# Mutating a minibinder against a Streptomyces pentapeptide repeat protein

The target is a pentapeptide repeat-containing protein from an unclassified Streptomyces, possibly one domain of it.

Target sequence: MGHGVRADAALPDQRQAPRPARAHRPLPRPAGQLRHAHQPREQLDLHGLHLAGAQLAQADLTHAILHGATLTEANLCRATLTKANLHGATLTDADLYRAILTGVELYRAMLTEANLHGADLSNASGLTLRQATSARVHATTQMPANFYPVSEPAASS

Starting binder sequence: MSIEELKEQIKTLEKSLEILKLMRDGKPLPPGSAAILFKSFVMIPEDTKKMLKKVAEDANKENVSKLIDKLEKVLEEKKKELEKMQ

In silico complex, binder last:
Amino acid sequence: MGHGVRADAALPDQRQAPRPARAHRPLPRPAGQLRHAHQPREQLDLHGLHLAGAQLAQADLTHAILHGATLTEANLCRATLTKANLHGATLTDADLYRAILTGVELYRAMLTEANLHGADLSNASGLTLRQATSARVHATTQMPANFYPVSEPAASS
Amino acid sequence: MSIEELKEQIKTLEKSLEILKLMRDGKPLPPGSAAILFKSFVMIPEDTKKMLKKVAEDANKENVSKLIDKLEKVLEEKKKELEKMQ
């Protein structure tokens, strides 16, 4: 979460005025609107947000900052999350059918019962076998070539 | 499923068994071990999937040995199936 930008009202308070940012500035583009409203070339900062049940099918979340976000039961079918930061995010029961997750950061993410059928996790980092087997997976789920087999090797012993 | 697919499944299960034996014996695992175990996970029966999940949570010698036994049975069944198709 950058430095908010609407701090003018609270003088003694140095909170980075979140953008005035009535960032719920109208998103004329419906599905995936979060991405369009925040420009695709800039990182969307959604860390820690409660996005349970969010309808994000086909959304472009490339490079999005989602660490600690709650995406329980979110619809991310065919969303693009290339190189998104999902560290510690909760994706329990989320629908990631055919989502593009190439290069995502999944350290401590919860993938329990997430639908990964057809999802592309090539080059994902921080993935453990425990995370992968907790999800709903299929032979078409593409896994990173190298991930932790049982637990993080340095941590488990 | 094709003969080629079945042969690939058998090969993947054999590689997974090698990895599990290293794990049981406390030896280092080769790179790519998790990906190979995962490929086995998606093709094995539900009761065997549950045992692999147990190993992924706690890879003690007892759990790993039980998984080895279950995978050996799955492997033998697939080898018999391959013989019928040839």
């Amino acid at each position: 979460m950058g430095h908010g930008v609407r701090a003018d009202a609270a003088l003694p308070d140095q909170r980075q005025a979140p953008r005035p940012a009535r960032a719920h500035r109208p998103l004329p583009r419906p599905a995936g609107q979060l991405r369009h409203a925040h420009q695709p070339r800039e990182q969307l900062d959604l860390h820690g947000l409660h996005l349970a049940g969010a309808q994000l099918a086909q959304a472009d979340l490339t490079h999005a900052i989602l660490h600690g976000a709650t995406l329980t039961e979110a619809n991310l079918c065919r969303a693009t999350l290339t190189k998104a930061n999902l560290h510690g995010a909760t994706l329990t029961d989320a629908d990631l059918y055919r989502a593009i997750l190439t290069g995502v950061e999944l350290y401590r993410a919860m993938l329990t019962e997430a639908n990964l059928h057809g999802a592309d996790l090539s080059n994902a980092s921080g993935l453990t076998l425990r995370q992968a087997t907790s999800a709903r997976v299929h032979a078409t789920t593409q896994m990173p070539a190298n991930f932790y087999p049982v637990s993080e090797p340095a941590a488990s012993s | 499923m094709s003969i080629e697919e079945l042969k690939e499944q058998i090969k993947t299960l054999e590689k997974s068994l090698e990895i599990l034996k290293l794990m049981r014996d406390g030896k280092p695992l080769p790179p790519g071990s998790a990906a190979i175990l995962f490929k086995s996970f998606v093709m094995i029966p539900e009761d065997t999937k549950k045992m692999l999940k147990k190993v992924a949570e706690d890879a003690n010698k007892e759990n790993v040995s039980k998984l080895i036994d279950k995978l050996e049975k799955v492997l033998e069944e697939k080898k018999k199936e391959l013989e019928k198709m040839q």

All structures and binding effects here are computed, so however plausible they seem, none has been measured.

## 1. Binder positions 34, 37 and 38

In the binder's second helix, Ala34 rests on target Phe147 and Pro149, Leu37 on Leu129, and Phe38 on Ala132, Val137 and Met143. What happens if we change alanine 34 to glycine, leucine 37 to alanine and phenylalanine 38 to leucine?

The variant is predicted to bind far more weakly and is dropped. It has no reliable docked position, probably because shrinking all three side chains removes much of the hydrophobic contact surface.

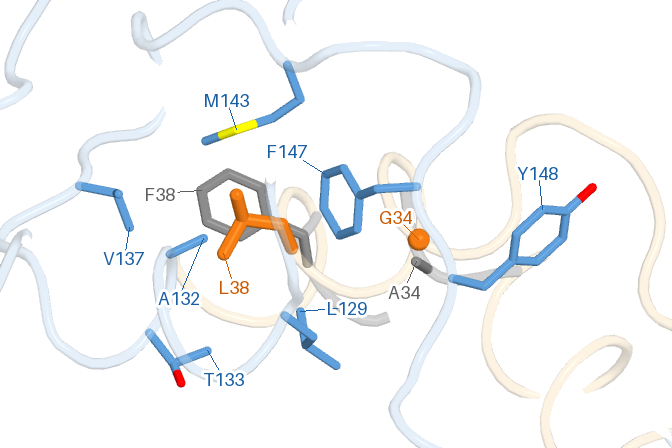
Phenylalanine 38 to leucine and alanine 34 to glycine near target Val137, Met143 and Phe147, with old side chains gray, new ones orange and target residues blue. In every panel, a dashed line is a polar contact in that particular model; only those that persist from model to model count as bonds in the text.

## 2. Binder positions 34 and 55

Ala34 sits against target Phe147 and Pro149, while Val55, in the binder's third helix, grazes target Val150. How do alanine 34 to leucine and valine 55 to phenylalanine fare?

The calculation strongly disfavors them, so we keep the starting design. No convincing complex emerges, and either larger side chain may lack room.

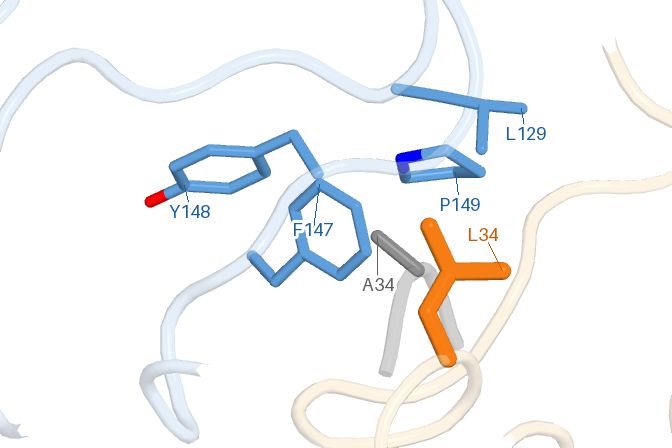
Alanine 34 to leucine beside target Leu129, Phe147 and Pro149.

## 3. Binder positions 24 and 53

Arg24, in the binder's first helix, has no lasting target contact, and Lys53, in the third, lies against target Thr133. Do arginine 24 to leucine and lysine 53 to glutamine make a difference?

Predicted binding is essentially unchanged, and neither is kept. Leu24 makes no steady contact either. Gln53 hydrogen-bonds to the backbone of target Thr133, but a new bond need not bring a net gain, since polar groups give up water to form it.

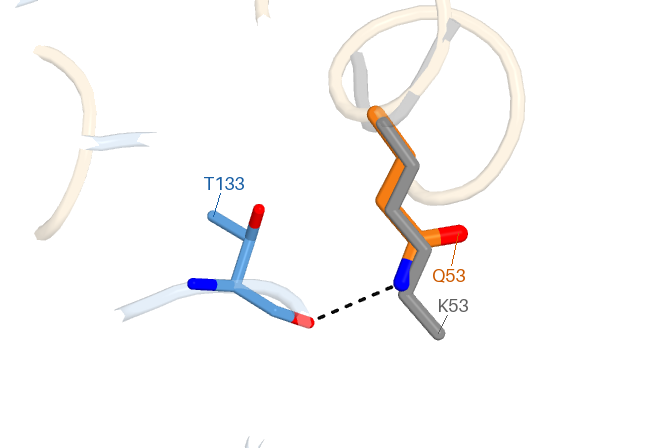
Lysine 53 to glutamine next to target Thr133.

## 4. Binder positions 34 and 56

Binder Ala34 meets target Phe147 and Pro149, and binder Ala56 meets Leu129 and Arg130. What follows from alanine 34 to glycine with alanine 56 to phenylalanine?

This pair is expected to hurt badly and is discarded. The binder finds no dependable placement. Glycine may loosen the helix, and a ring may not fit where a methyl group did.

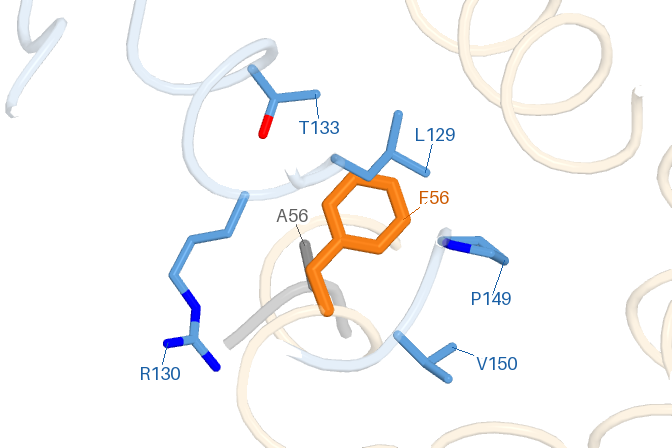
Alanine 56 to phenylalanine near target Leu129, Arg130 and Thr133.

## 5. Binder positions 34 and 53

With binder Ala34 on target Phe147 and Pro149, and binder Lys53 on Thr133, what should we expect from alanine 34 to tryptophan and lysine 53 to histidine?

Much weaker binding is predicted, so the starting design stays. The docking is uncertain. Tryptophan could overcrowd a site suited to alanine, though the histidine may share the blame.

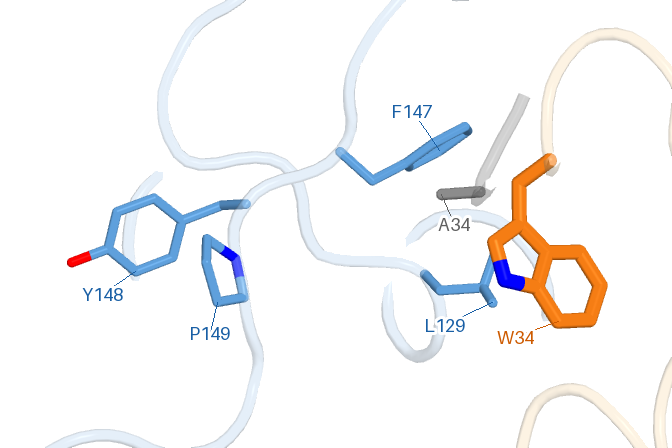
Alanine 34 to tryptophan beside target Phe147, Tyr148 and Pro149.

## 6. Binder positions 15, 35 and 53

The binder's Lys15, in the first helix, has no steady target partner. Its Ala35 only brushes target Pro144, Ala145 and Phe147, and its Lys53 touches Thr133. What about lysine 15 to methionine, alanine 35 to leucine and lysine 53 to glutamine?

This variant is predicted to bind far more tightly and becomes the best design so far, with all three mutations carried forward. Leu35 nestles against target Met143 and Phe147, Gln53 again bonds to the Thr133 backbone, and Met15 makes no lasting contact. Leucine filling a hydrophobic gap is the likeliest explanation, although it is not tested alone.

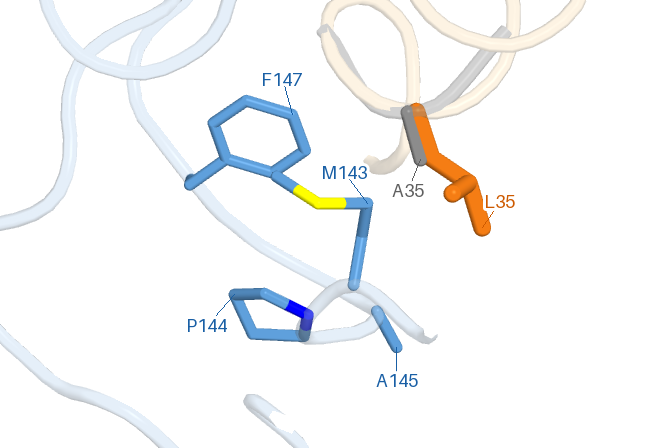
Alanine 35 to leucine among target Met143, Pro144, Ala145 and Phe147.

## 7. Binder positions 29, 38 and 41

Binder Leu29, in a loop, touches target Pro149. Binder Phe38 covers Ala132, Val137 and Met143, and Phe41 lies on Thr133 and Val137. How does the design respond to leucine 29 to proline, phenylalanine 38 to valine and phenylalanine 41 to tyrosine?

The mutations are expected to reduce affinity sharply and are rejected. No trustworthy complex forms. Valine probably cannot span the patch the ring covered, and proline may reshape the loop.

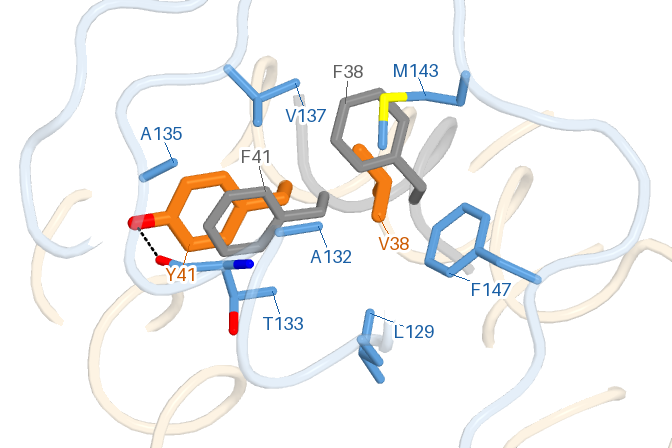
Phenylalanine 38 to valine and phenylalanine 41 to tyrosine near target Thr133, Val137 and Met143.

## 8. Binder positions 52 and 55

In the binder's third helix, Leu52 leans on target Leu129, while Val55 now has no steady target contact. Do leucine 52 to phenylalanine and valine 55 to lysine help or hurt?

They are expected to hurt considerably, and we leave them behind. Without a reliable docked structure, we can only suggest that the ring crowds target Leu129 or that lysine disturbs the binder's own packing.

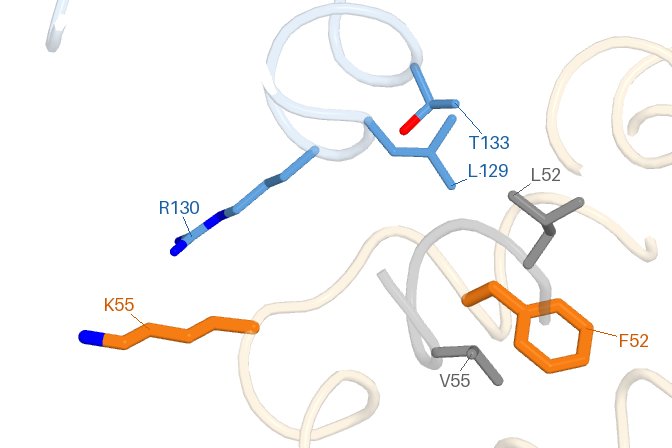
Leucine 52 to phenylalanine and valine 55 to lysine, overlaid on the earlier design's pose near target Leu129, Arg130 and Thr133.

## 9. Binder positions 35 and 52

Binder Leu35 contacts target Met143 and Phe147, and binder Leu52 contacts Leu129. Where do leucine 35 to alanine and leucine 52 to proline take us?

The variant is heavily disfavored by the calculation and set aside. Its placement is unresolved. Alanine presumably reopens the gap at 35, while proline, lacking a backbone amide hydrogen, tends to break helices.

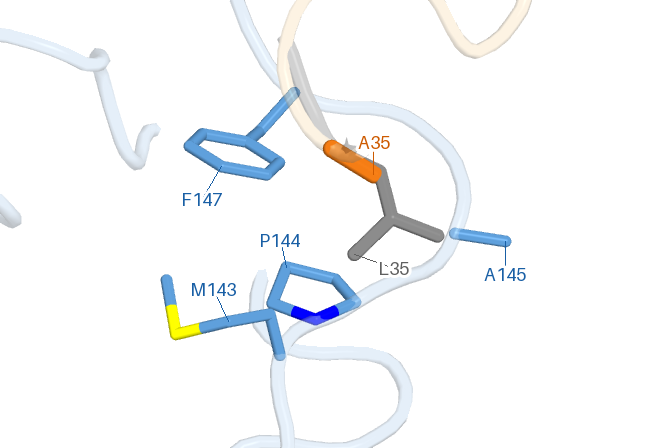
Leucine 35 to alanine, overlaid on the earlier design's pose beside target Met143 and Phe147.

## 10. Binder positions 37 and 41

Binder Leu37 touches target Leu129, and binder Phe41 touches Thr133 and Val137. What if they trade side chains, leucine 37 to phenylalanine and phenylalanine 41 to leucine?

The swap is predicted to bind much more weakly and is not kept. No credible docking remains. Since the composition is identical, the shape at each position seems to matter beyond hydrophobicity alone.

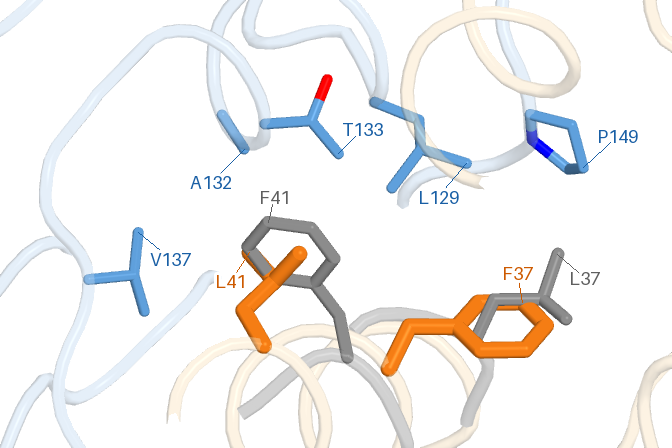
Phenylalanine 41 to leucine and leucine 37 to phenylalanine near target Leu129, Thr133 and Val137.

## 11. Binder positions 41, 42 and 53

The binder's Phe41 rests on target Thr133 and Val137, its Val42 on His138 and Ala139, and its Gln53 bonds to the Thr133 backbone. What comes of phenylalanine 41 to tyrosine, valine 42 to phenylalanine and glutamine 53 to arginine?

The calculation disfavors this variant, so it is dropped. Tyr41 keeps the old contacts, Phe42 adds target Val137, and binder Phe38 gains Leu129. Arg53 still touches target Thr133 but loses the hydrogen bond. That loss, or a positive charge near target Arg130, may outweigh the added packing.

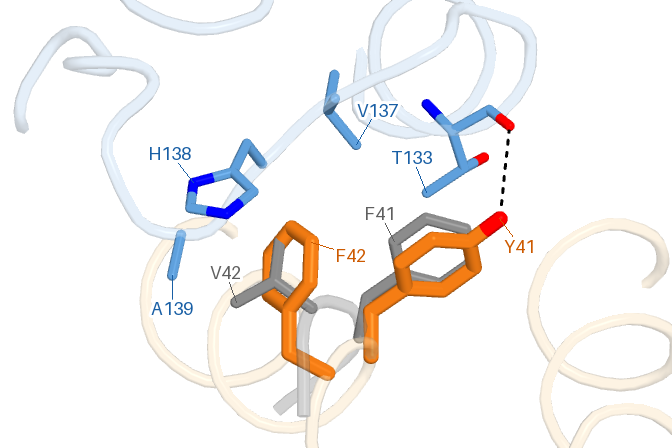
Valine 42 to phenylalanine and phenylalanine 41 to tyrosine near target Thr133, Val137, His138 and Ala139.

## 12. Binder positions 56 and 57

Binder Ala56 fits against target Leu129 and Arg130, and binder Glu57 also lies along Arg130. How do alanine 56 to glycine and glutamate 57 to tyrosine compare?

They are expected to reduce affinity greatly and are not adopted. Gly56 only skims target Arg130 and Val150, losing Leu129. Tyr57 still touches the arginine but offers no opposite charge. Both losses plausibly contribute.

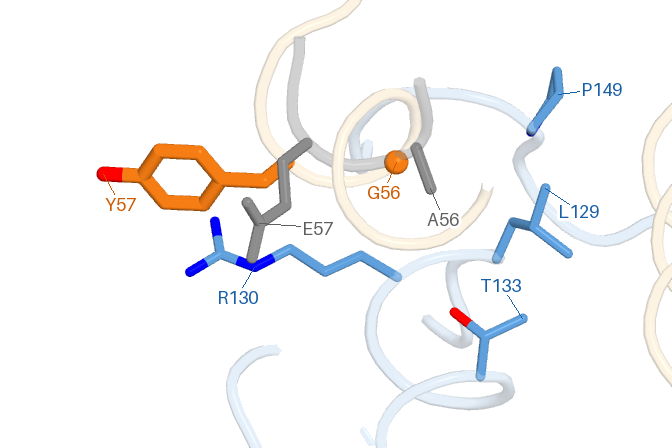
Alanine 56 to glycine and glutamate 57 to tyrosine near target Leu129 and Arg130.

## 13. Binder positions 24 and 60

Neither binder Arg24 nor Asn60, in the loop after the third helix, holds a steady contact with the target. What do arginine 24 to leucine and asparagine 60 to serine do?

Together they are expected to enhance affinity, and both enter the best design so far. Neither new residue engages the target consistently, so the contacts do not explain the gain.

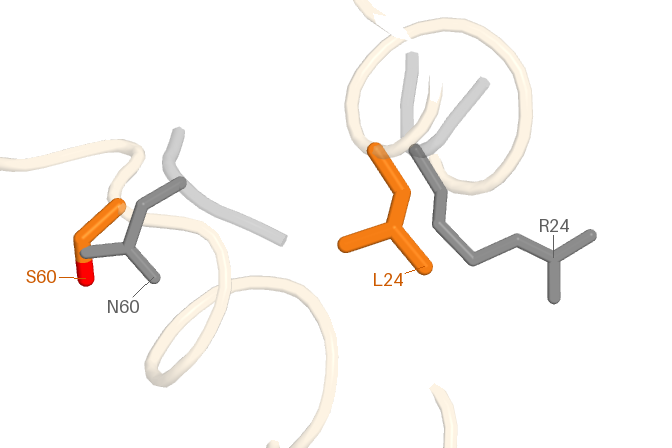
Arginine 24 to leucine and asparagine 60 to serine, with no target residue near enough to draw.

## 14. Binder positions 31, 35 and 42

The binder's loop residue Pro31 grazes target Asn146. Its Leu35 now touches Met143, Ala145 and Phe147, and its Val42 touches His138 and Ala139. What is the effect of proline 31 to leucine, leucine 35 to tyrosine and valine 42 to threonine?

Predicted binding is far weaker, and the variant is discarded. Leu31 and Thr42 have no lasting target contacts, while Tyr35 keeps target Met143 and Phe147 but loses Ala145. The ring may fit less well than leucine, and losing proline may loosen the loop.

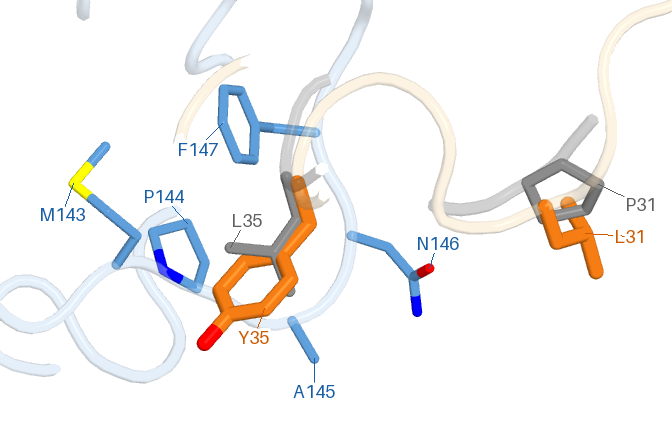
Leucine 35 to tyrosine and proline 31 to leucine near target Met143, Asn146 and Phe147.

## 15. Binder positions 34 and 35

Binder Ala34 lies on target Phe147 and Pro149, and binder Leu35 on Met143, Ala145 and Phe147. What happens with alanine 34 to methionine and leucine 35 to phenylalanine?

The calculation strongly disfavors the pair, and neither is retained. Met34 trades target Pro149 for Leu129, Phe35 adds Pro144, and binder Phe38 gains Leu129. But binder Leu29 leaves target Pro149, and the backbone of binder Gly32 loses its hydrogen bond to Asn146. The added bulk probably pushes the binder's loop away.

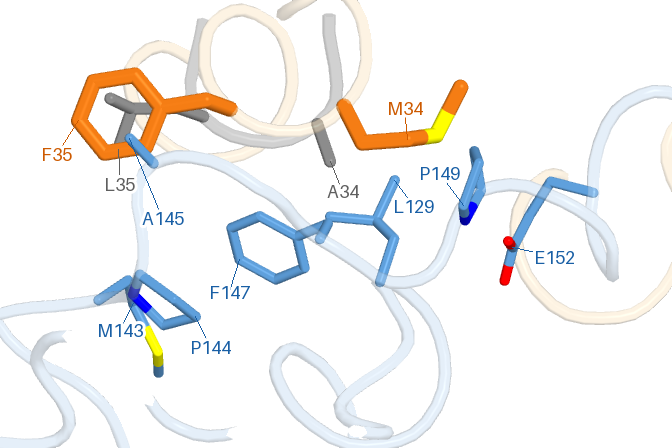
Leucine 35 to phenylalanine and alanine 34 to methionine near target Met143, Phe147 and Pro149.

## 16. Binder positions 42 and 57

Binder Val42 contacts target His138 and Ala139, and binder Glu57 lies along Arg130. How do valine 42 to histidine and glutamate 57 to aspartate fare?

The variant is predicted to bind more tightly and becomes the best design so far. Asp57 forms a salt bridge with target Arg130, and binder Gln53 gains a hydrogen bond to that arginine. His42 shifts onto target Val137, which binder Phe41 leaves, while binder Phe38 adds Leu129 and Thr133. The shorter acid may position its charge better, but either mutation could drive the gain.

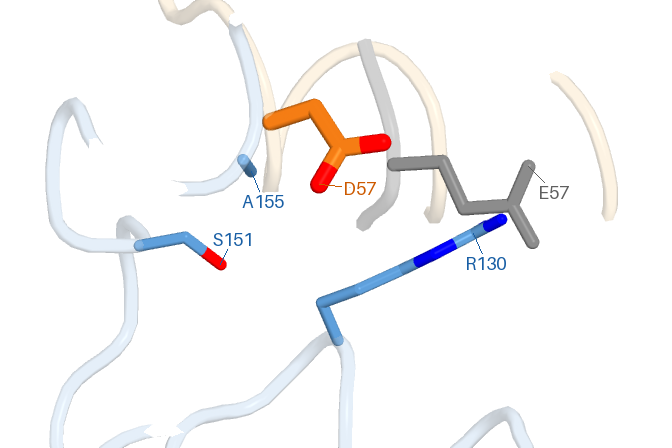
Glutamate 57 to aspartate near target Arg130 and Ser151.

## 17. Binder positions 53 and 55

Binder Gln53 now hydrogen-bonds to target Arg130 and Thr133, including the threonine's backbone, and binder Val55 brushes Val150. What should we expect from glutamine 53 to glutamate and valine 55 to methionine?

They are expected to hurt severely and are rejected. The complex cannot be placed with confidence. Glutamate might attract target Arg130, but it cannot donate a hydrogen bond as glutamine does, and methionine may also disturb the packing.

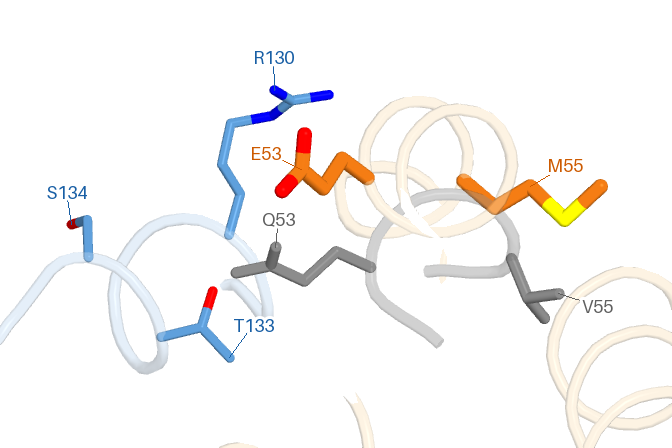
Glutamine 53 to glutamate and valine 55 to methionine near target Arg130, Thr133 and Ser134.

## 18. Binder positions 34 and 38

Binder Ala34 touches target Phe147 and Pro149, while binder Phe38 now spans Leu129, Ala132, Thr133, Val137, Met143 and Phe147. What results from alanine 34 to phenylalanine and phenylalanine 38 to valine?

Far weaker binding is predicted, and the variant is dropped. No dependable docked arrangement appears. The changes probably crowd a tight site while emptying a roomy one.

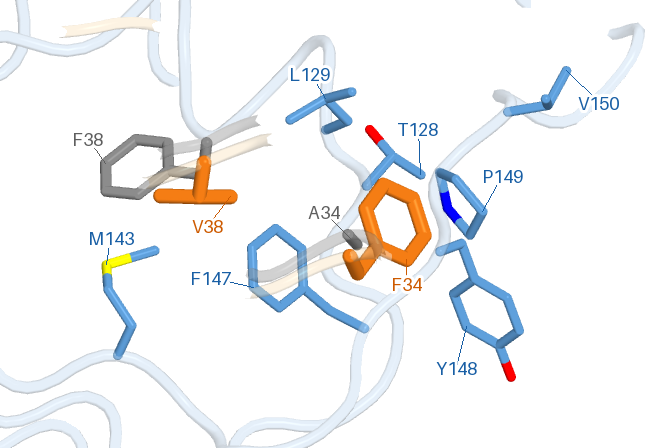
Alanine 34 to phenylalanine and phenylalanine 38 to valine, overlaid on the earlier design's pose near target Leu129, Met143, Phe147 and Pro149.

## What this target wants from a binder

The best design overall is variant 16, predicted to bind far more tightly than the start, with a confidently modelled interface. It carries Met15, Leu24, Leu35, His42, Gln53, Asp57 and Ser60.

Final binder sequence: MSIEELKEQIKTLEMSLEILKLMLDGKPLPPGSALILFKSFHMIPEDTKKMLQKVADDASKENVSKLIDKLEKVLEEKKKELEKMQ

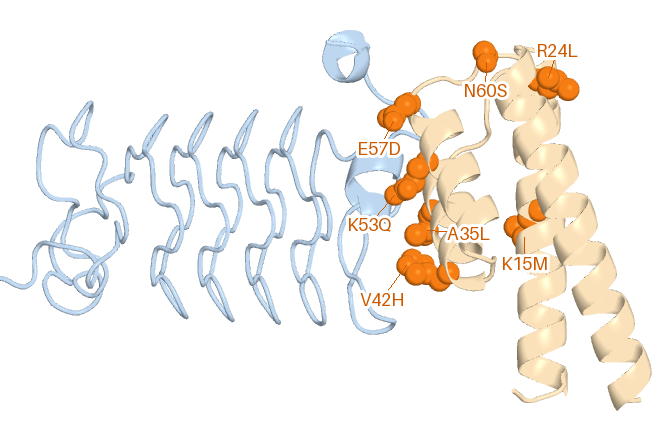
The final complex, with the target pale blue, the binder pale orange and side chains that differ from the start as orange spheres.

Because the mutations come in groups, preferences at single positions are inferences. The predictions favor a closely fitted hydrophobic face on the binder's second helix: small Ala34 against target Phe147 and Pro149, Leu35 against Met143 and Phe147, and the Phe38 ring across the patch from Leu129 to Phe147. Binder Leu37, Leu52 and Ala56 surround target Leu129, while binder Phe41 and His42 cover Thr133 and Val137. In the binder's loop, Leu29 and the Gly32 backbone hold target Pro149 and Asn146.

Around target Arg130 and Thr133, the calculations favor polar partners: a neutral amide at binder position 53 and a short acid at 57. They disfavor variants that replace Ala34, Val55 or Ala56, shrink Phe38, put a ring at 35 or introduce proline into the third helix. Extra bulk is best avoided wherever it would displace existing contacts.